User: The target is a protein from Prosthecochloris that contains an HTH-type FeoC transcriptional regulator domain, and this sequence may be just one domain of it: MTLSDIKQHLSANGPATMSGLCTTFKTTKDTIEPLLEQWIRKGRITQLQQEEHTCNSAGSCSCCNDHKEMKTWYAWRGNA

The starting design is an 84-residue minibinder: SEAAIRAKLNELRRLANQLRNIIQNGGLRSASARREFARILEKAERIIKELRAGRYRSAEFEELAEKIKVYKKLFKEDARAASS

This is the structural model for those sequences.
Amino acid sequence: MTLSDIKQHLSANGPATMSGLCTTFKTTKDTIEPLLEQWIRKGRITQLQQEEHTCNSAGSCSCCNDHKEMKTWYAWRGNA
Amino acid sequence: SEAAIRAKLNELRRLANQLRNIIQNGGLRSASARREFARILEKAERIIKELRAGRYRSAEFEELAEKIKVYKKLFKEDARAASS
């Protein structure tokens, strides 16, 4: 499993989450995360957080039962 | 109506593929690539609004809509970097 495998996947298939990558490569976060970090450091992969509706104030918002999970996406940027 | 929904979903899928191809072929480095990317995003968002107004729901549609939001965020991040 190499840096090229992650590049090829994101380039060919578009943005993915960490769990999606783990499922695709049949491996764990511990194996994938260092490879992503190398691409992110080079500016070729961008980490994007998708925030759903959330209540940020002191928890007084009764319409939000719980803080929504932030989804982290990894997207190929190509040549930055 | 059902055929219209299927046609919109097919077009949304095609637009998402076009966005991916632009990233794959050199990213958002040229002004023409950025203009094309923005044009495709606008079309995709219009289709998403139409499907949501009709209360269409499916796992495929939601996945595509999420990907379009990610591409839009990528475009905004690129535009911010270019201006600073």

Where does it sit on the target?

Expert: All structures and binding effects here are computed, not measured. The binder's first helix uses R20 and Q24 to meet a helical patch of the target, S11 to N13, while I23 rests on target W76 and R77. Its third helix runs across target P15, L48 and W73, and binder D78 forms a salt bridge with target R77. This design is our first reference.

User: Does the R29K+K67R+L74A variant gain or lose affinity for the target?

Expert: It loses predicted affinity. In the reference, binder R29 grazes the target's C-terminus, K67 hydrogen bonds to the backbone of target N13, and L74 leans on target R77. The variant has no reliable pose. Shortening leucine to alanine may cost nonpolar contact, but the substitutions cannot be judged separately.

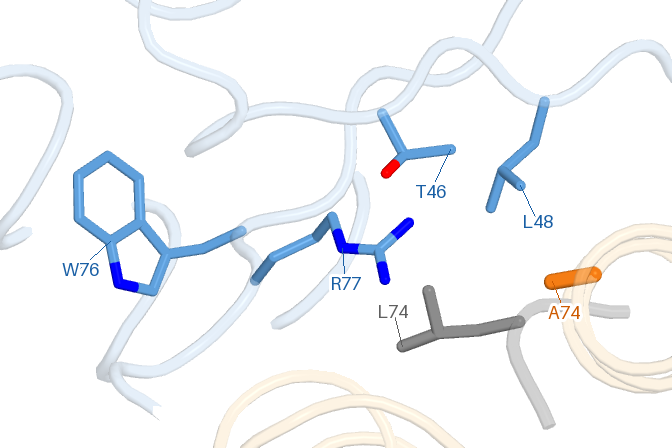
L74A near target L48, W76 and R77, with the old side chain gray, the new one orange and target residues blue. Here and below, any dashes link polar atoms that lie close in one sampled model; the discussion ignores those that don't recur across predictions.

User: Does R20D+D78W render the binder less effective at binding?

Expert: Yes, it is predicted to be less effective. Binder R20 lies along target S11 to N13 and hydrogen bonds to the A12 backbone, while D78 pairs with target R77. No dependable pose emerges, plausibly because aspartate cannot donate that hydrogen bond and tryptophan cannot form the salt bridge.

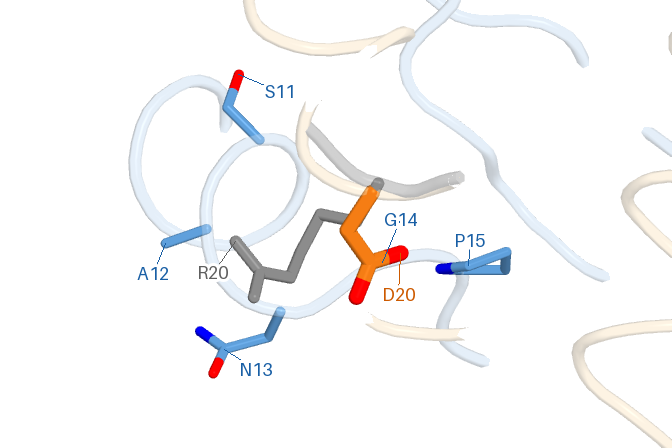
R20D beside target S11 to P15, with the variant laid onto the earlier pose.

User: Does E66Y+V70T+K73R tend to improve or spoil binding?

Expert: It tends to spoil predicted binding. In the reference, binder E66 and V70 touch target W73, V70 also meets P15, and K73 lies against target L48. Threonine puts a hydroxyl into a nonpolar contact and tyrosine adds bulk, but the variant's placement is too uncertain to show which substitution matters.

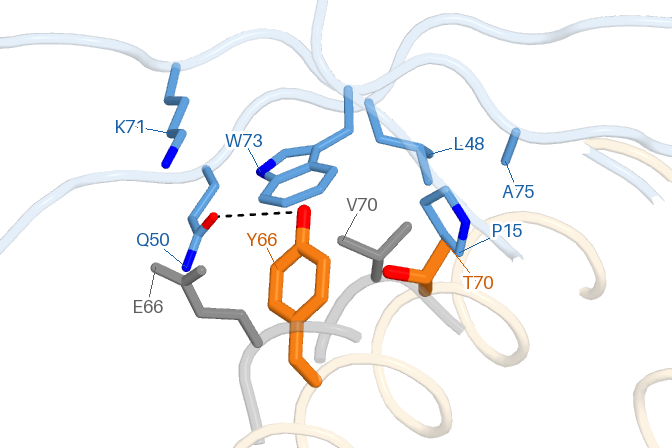
E66Y and V70T among target P15, L48, Q50, K71 and W73.

User: Tell me whether E62R+E66A gains or loses affinity.

Expert: It gains predicted affinity and becomes the reference. Binder E66 had a salt bridge to target K71 but sat near the like-charged E52. A66 still touches target W73, and its backbone hydrogen bonds to Q50. Binder K67 now meets W73, K69 bonds to the target's E51 backbone, and V70's backbone bonds to Q50.

Less bulk and less repulsion may let the helix settle closer. Position 62 makes no steady contact before or after, though its charge reversal could contribute.

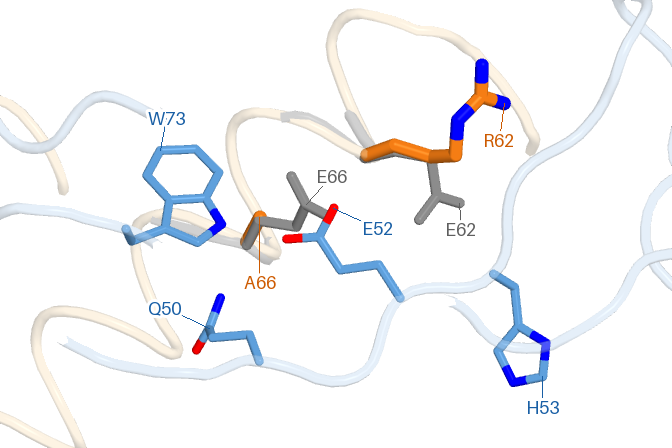
E66A and E62R near target Q50, E52 and W73, with the old binder laid onto the new pose.

User: Does R20L+R29V+A66M make the binder less effective?

Expert: Yes, less effective, by prediction. Binder L20 covers target S11 to G14 but lacks arginine's bond to A12, and V29 gives up a marginal contact. M66 touches target Q50 and W73, yet the hydrogen bonds from binder 66, 69 and 70 disappear, as does K67's contact with W73. The longer methionine may hold the helix away.

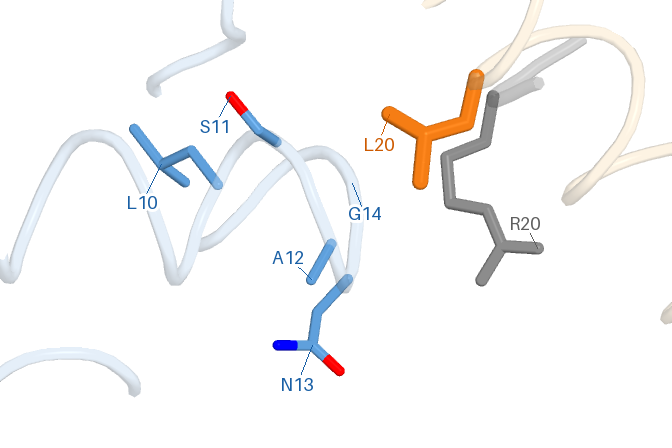
R20L alongside target L10 to G14.

User: Is R55K likely to improve or spoil binding?

Expert: It seems to do neither in the predictions, so the reference stays. Binder position 55 is in a loop, keeps its positive charge, and has no steady target contact either way. A contact between binder L74 and target T46 drops out with little apparent cost.

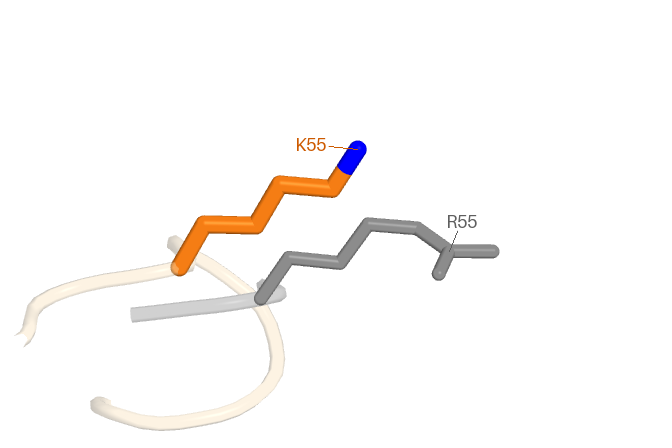
R55K, with no target residue close enough to be drawn.

User: Does R20K+K67L+K73S gain or lose affinity?

Expert: It loses a great deal of predicted affinity. In the reference, binder R20 bonds to the target's A12 backbone, K67 rests on target W73, and K73 touches L48 and bonds to the Q49 backbone. The variant cannot be placed with confidence. Serine is probably too short to replace K73, though the other substitutions may share the blame.

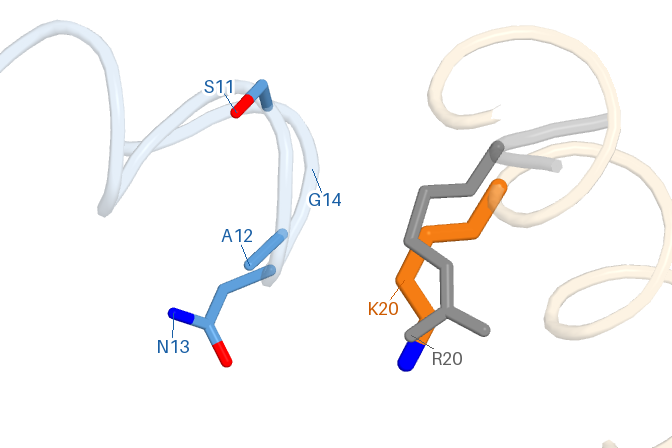
R20K next to target S11 to G14.

User: Does I23T+V70E leave the binder less effective?

Expert: Yes, the prediction is far less effective. Binder I23 lies on target W76 and R77, while V70 nestles among P15, L48, Q50 and W73. Both substitutions make nonpolar contacts polar, and no convincing pose remains. Burying glutamate's charge at 70 is likely to be especially costly.

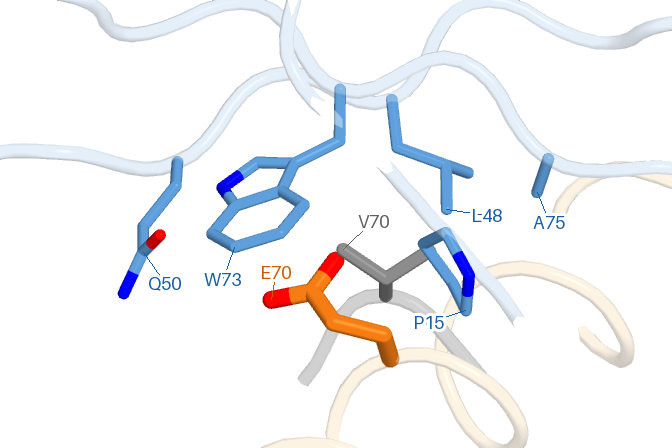
V70E among target P15, L48, Q50, W73 and A75.

User: Does R20Q+L28R+K73P tend to help or harm binding?

Expert: It tends to harm modelled binding. Binder Q20 bonds to the target's S11 and A12 backbone. R28, at a previously uninvolved loop position, bonds to the backbone of target R77 but brings like charges together. P73 loses lysine's contacts with target L48 and Q49, and proline may distort the helix. Binder I23 also leaves target W76 and R77, and A66 loses its bond to Q50.

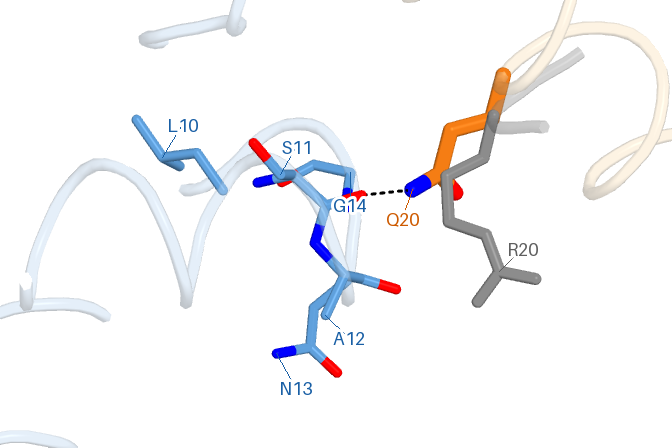
R20Q facing target L10 to G14.

User: Tell me whether R55E+V70Q gains or loses affinity.

Expert: Its predicted affinity falls sharply, and no reliable pose is found. Binder R55 has no steady target contact, so suspicion falls on replacing V70 beside target P15, L48 and W73. Even an uncharged polar group may suit that patch poorly, although the charge reversal at 55 could also matter.

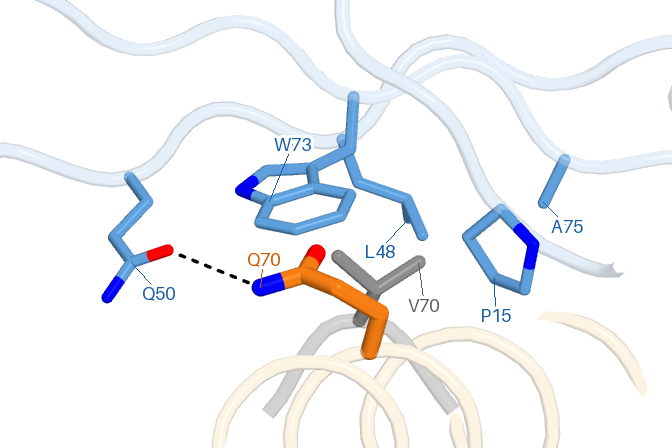
V70Q surrounded by target P15, L48, Q50 and W73.

User: Does K73R alone render the binder less effective?

Expert: No, it is predicted to be more effective, and it becomes the reference. Like lysine, binder R73 touches target L48 and bonds to the Q49 backbone, but it adds a hydrogen bond to Q50. Its broader, donor-rich tip seems to suit this strand, even though binder V70 loses its bond to Q50 and L74 its contact with target R77. This suggests that the earlier variant containing K73R suffered from its other substitutions.

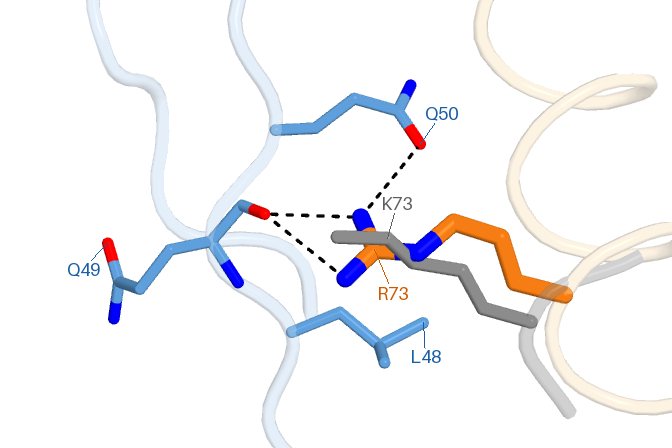
K73R against target L48, Q49 and Q50.

User: Does R20W+K67R+Y71M tend to improve or spoil binding?

Expert: It tends to improve predicted binding, and this is the new reference. Binder W20 trades arginine's bond to target A12 for bonds to the L10 and S11 backbone, and lies against S11, G14 and P15. R67 keeps the contact with target W73 and now touches P15 and bonds to its backbone. M71 rests on P15 as tyrosine did.

Enclosing that proline may outweigh the loss of binder I23's contacts and R73's bond to target Q50, but no single substitution can take the credit.

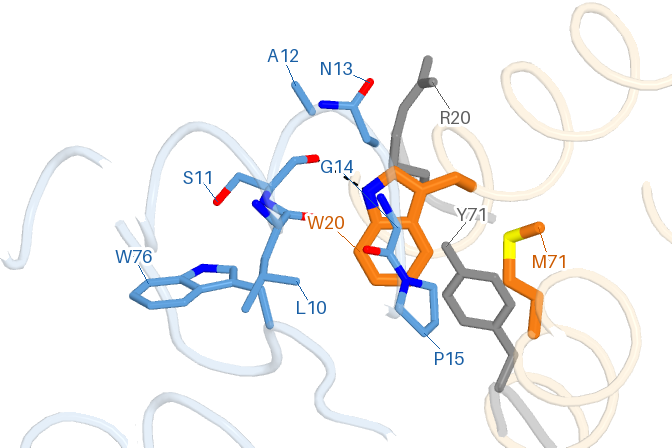
R20W and Y71M around target L10, S11, G14 and P15.

User: Does L74F gain or lose affinity?

Expert: It loses heavily in predicted affinity. Binder L74 sits between target L48 and R77. Phenylalanine keeps R77 but exchanges L48 for T46 and A75, while binder Q24 gains a bond to the target's W76 backbone. The rigid ring may fit poorly, though the contacts alone do not explain so large a drop.

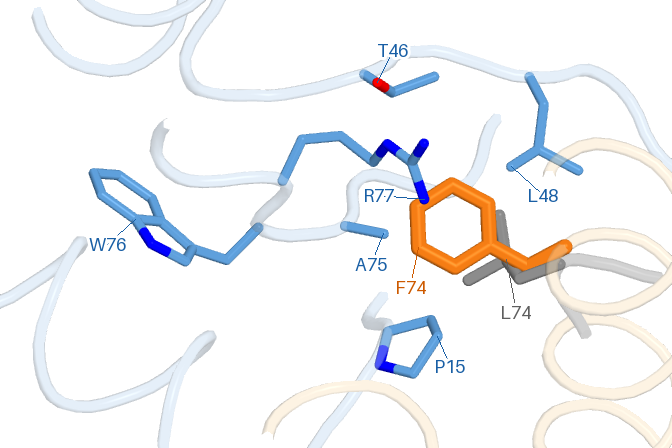
L74F near target T46, L48, A75 and R77.

User: Does R57N+R73Q make the binder less effective?

Expert: Yes, it is expected to be much less effective. Binder R57, in a loop, only brushes target S57, and asparagine loses that contact. Q73 touches target L48 but lacks arginine's bond to the Q49 backbone, and binder A66 loses its bond to Q50. A shorter, neutral side chain at 73 is the likelier cause.

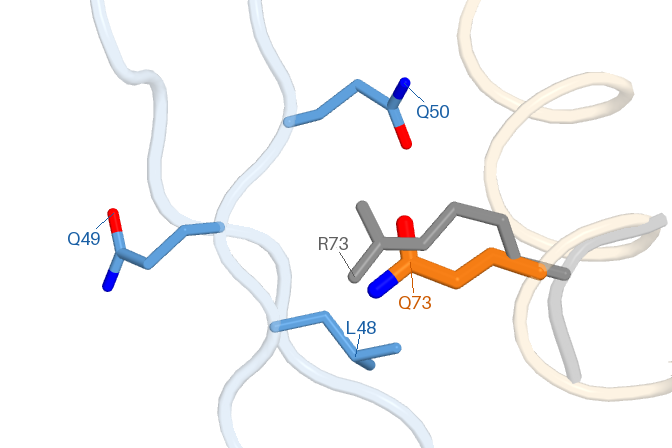
R73Q beside target L48, Q49 and Q50.

User: Is R55G+K69G+E77M likely to improve or spoil binding?

Expert: It tends to spoil it in the predictions. Binder G55 loses a faint contact with target G59, and M77 gains one with L48. G69 scarcely reaches target Q50, where lysine rested, and A66's bond to Q50 goes too. Binder R62 gains a salt bridge to target E52 and E63 meets W73, apparently without compensating. Glycine may also loosen the helix.

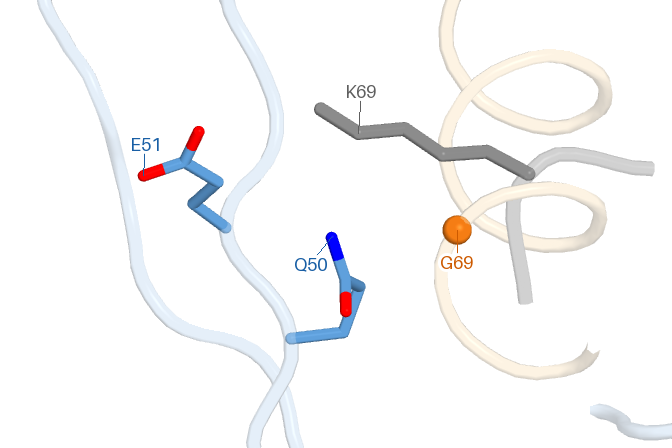
K69G near target Q50 and E51.

User: Tell me whether Q24D+V70L gains or loses affinity.

Expert: It loses much of its predicted affinity. Binder Q24 only grazed the target, whereas D24 forms a salt bridge with target R77 and bonds to the G78 backbone. L70 keeps valine's neighbors and adds Q50, but the pose shifts. Binder W20 loses its bond to target S11 and moves toward L48, A75 and W76, while K69 leaves Q50 and M71 leaves P15. Either leucine's bulk or the new charge pair could drive that shift.

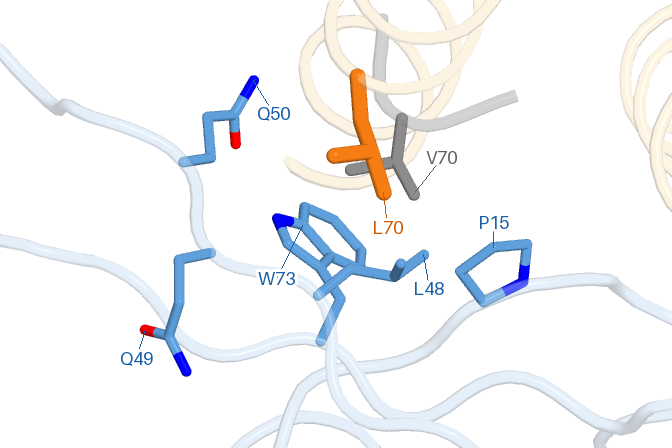
V70L among target P15, L48, Q50 and W73.

User: Does A66S+R67L+R73K render the binder less effective?

Expert: Yes, far less effective, as modelled. Binder S66 keeps alanine's contacts, and K73 keeps the bond to target Q49. L67 still touches target P15 and W73 but cannot hydrogen bond to the P15 backbone. That loss and giving up arginine at 73 may both count, though the contacts change little for so large a decline.

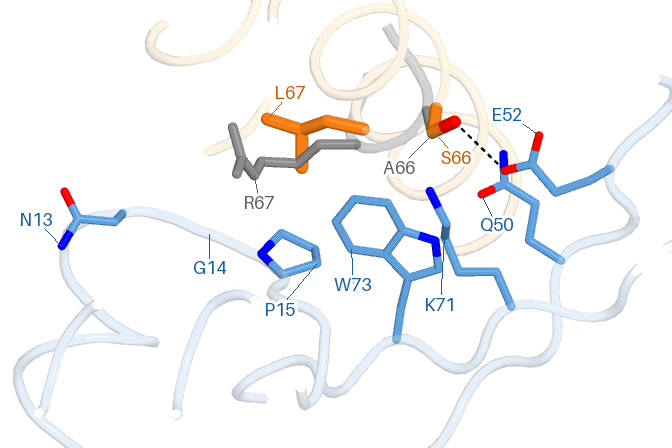
R67L and A66S near target P15, Q50 and W73.

User: Which design is best overall?

Expert: The one carrying R20W+E62R+E66A+K67R+Y71M+K73R. It is predicted to bind far better than the start, with a confidently modelled interface.

Its sequence is: SEAAIRAKLNELRRLANQLWNIIQNGGLRSASARREFARILEKAERIIKELRAGRYRSAEFRELAARIKVMKRLFKEDARAASS

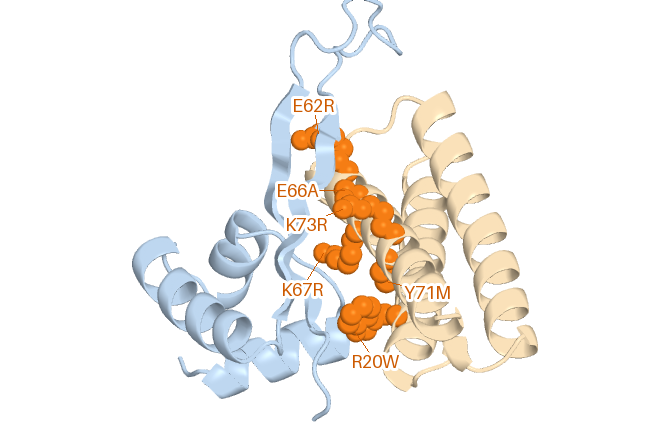
The whole final complex, with the target pale blue, the binder pale orange and side chains that differ from the start as orange spheres.

User: What does this target want from a binder?

Expert: The predictions favor nonpolar cover over target P15, L48 and W73, edged by hydrogen bonds to the target's backbone. In the binder's third helix, that means compact valine at 70, leucine at 74 and a small residue such as alanine at 66. Arginine at 73 reaches the target's Q49 backbone, K69 rests on Q50, and D78 pairs with R77. Binder W20, R67 and M71 surround target P15 and are favored as a set, with tryptophan and arginine offering both surface and hydrogen bond donors.

The predictions argue against phenylalanine at binder 74. Less certainly, since these came in combinations, they disfavor polar or larger residues at 70, bulk at 66, leucine at 67, shorter neutral residues at 73, and glycine or proline within the third helix.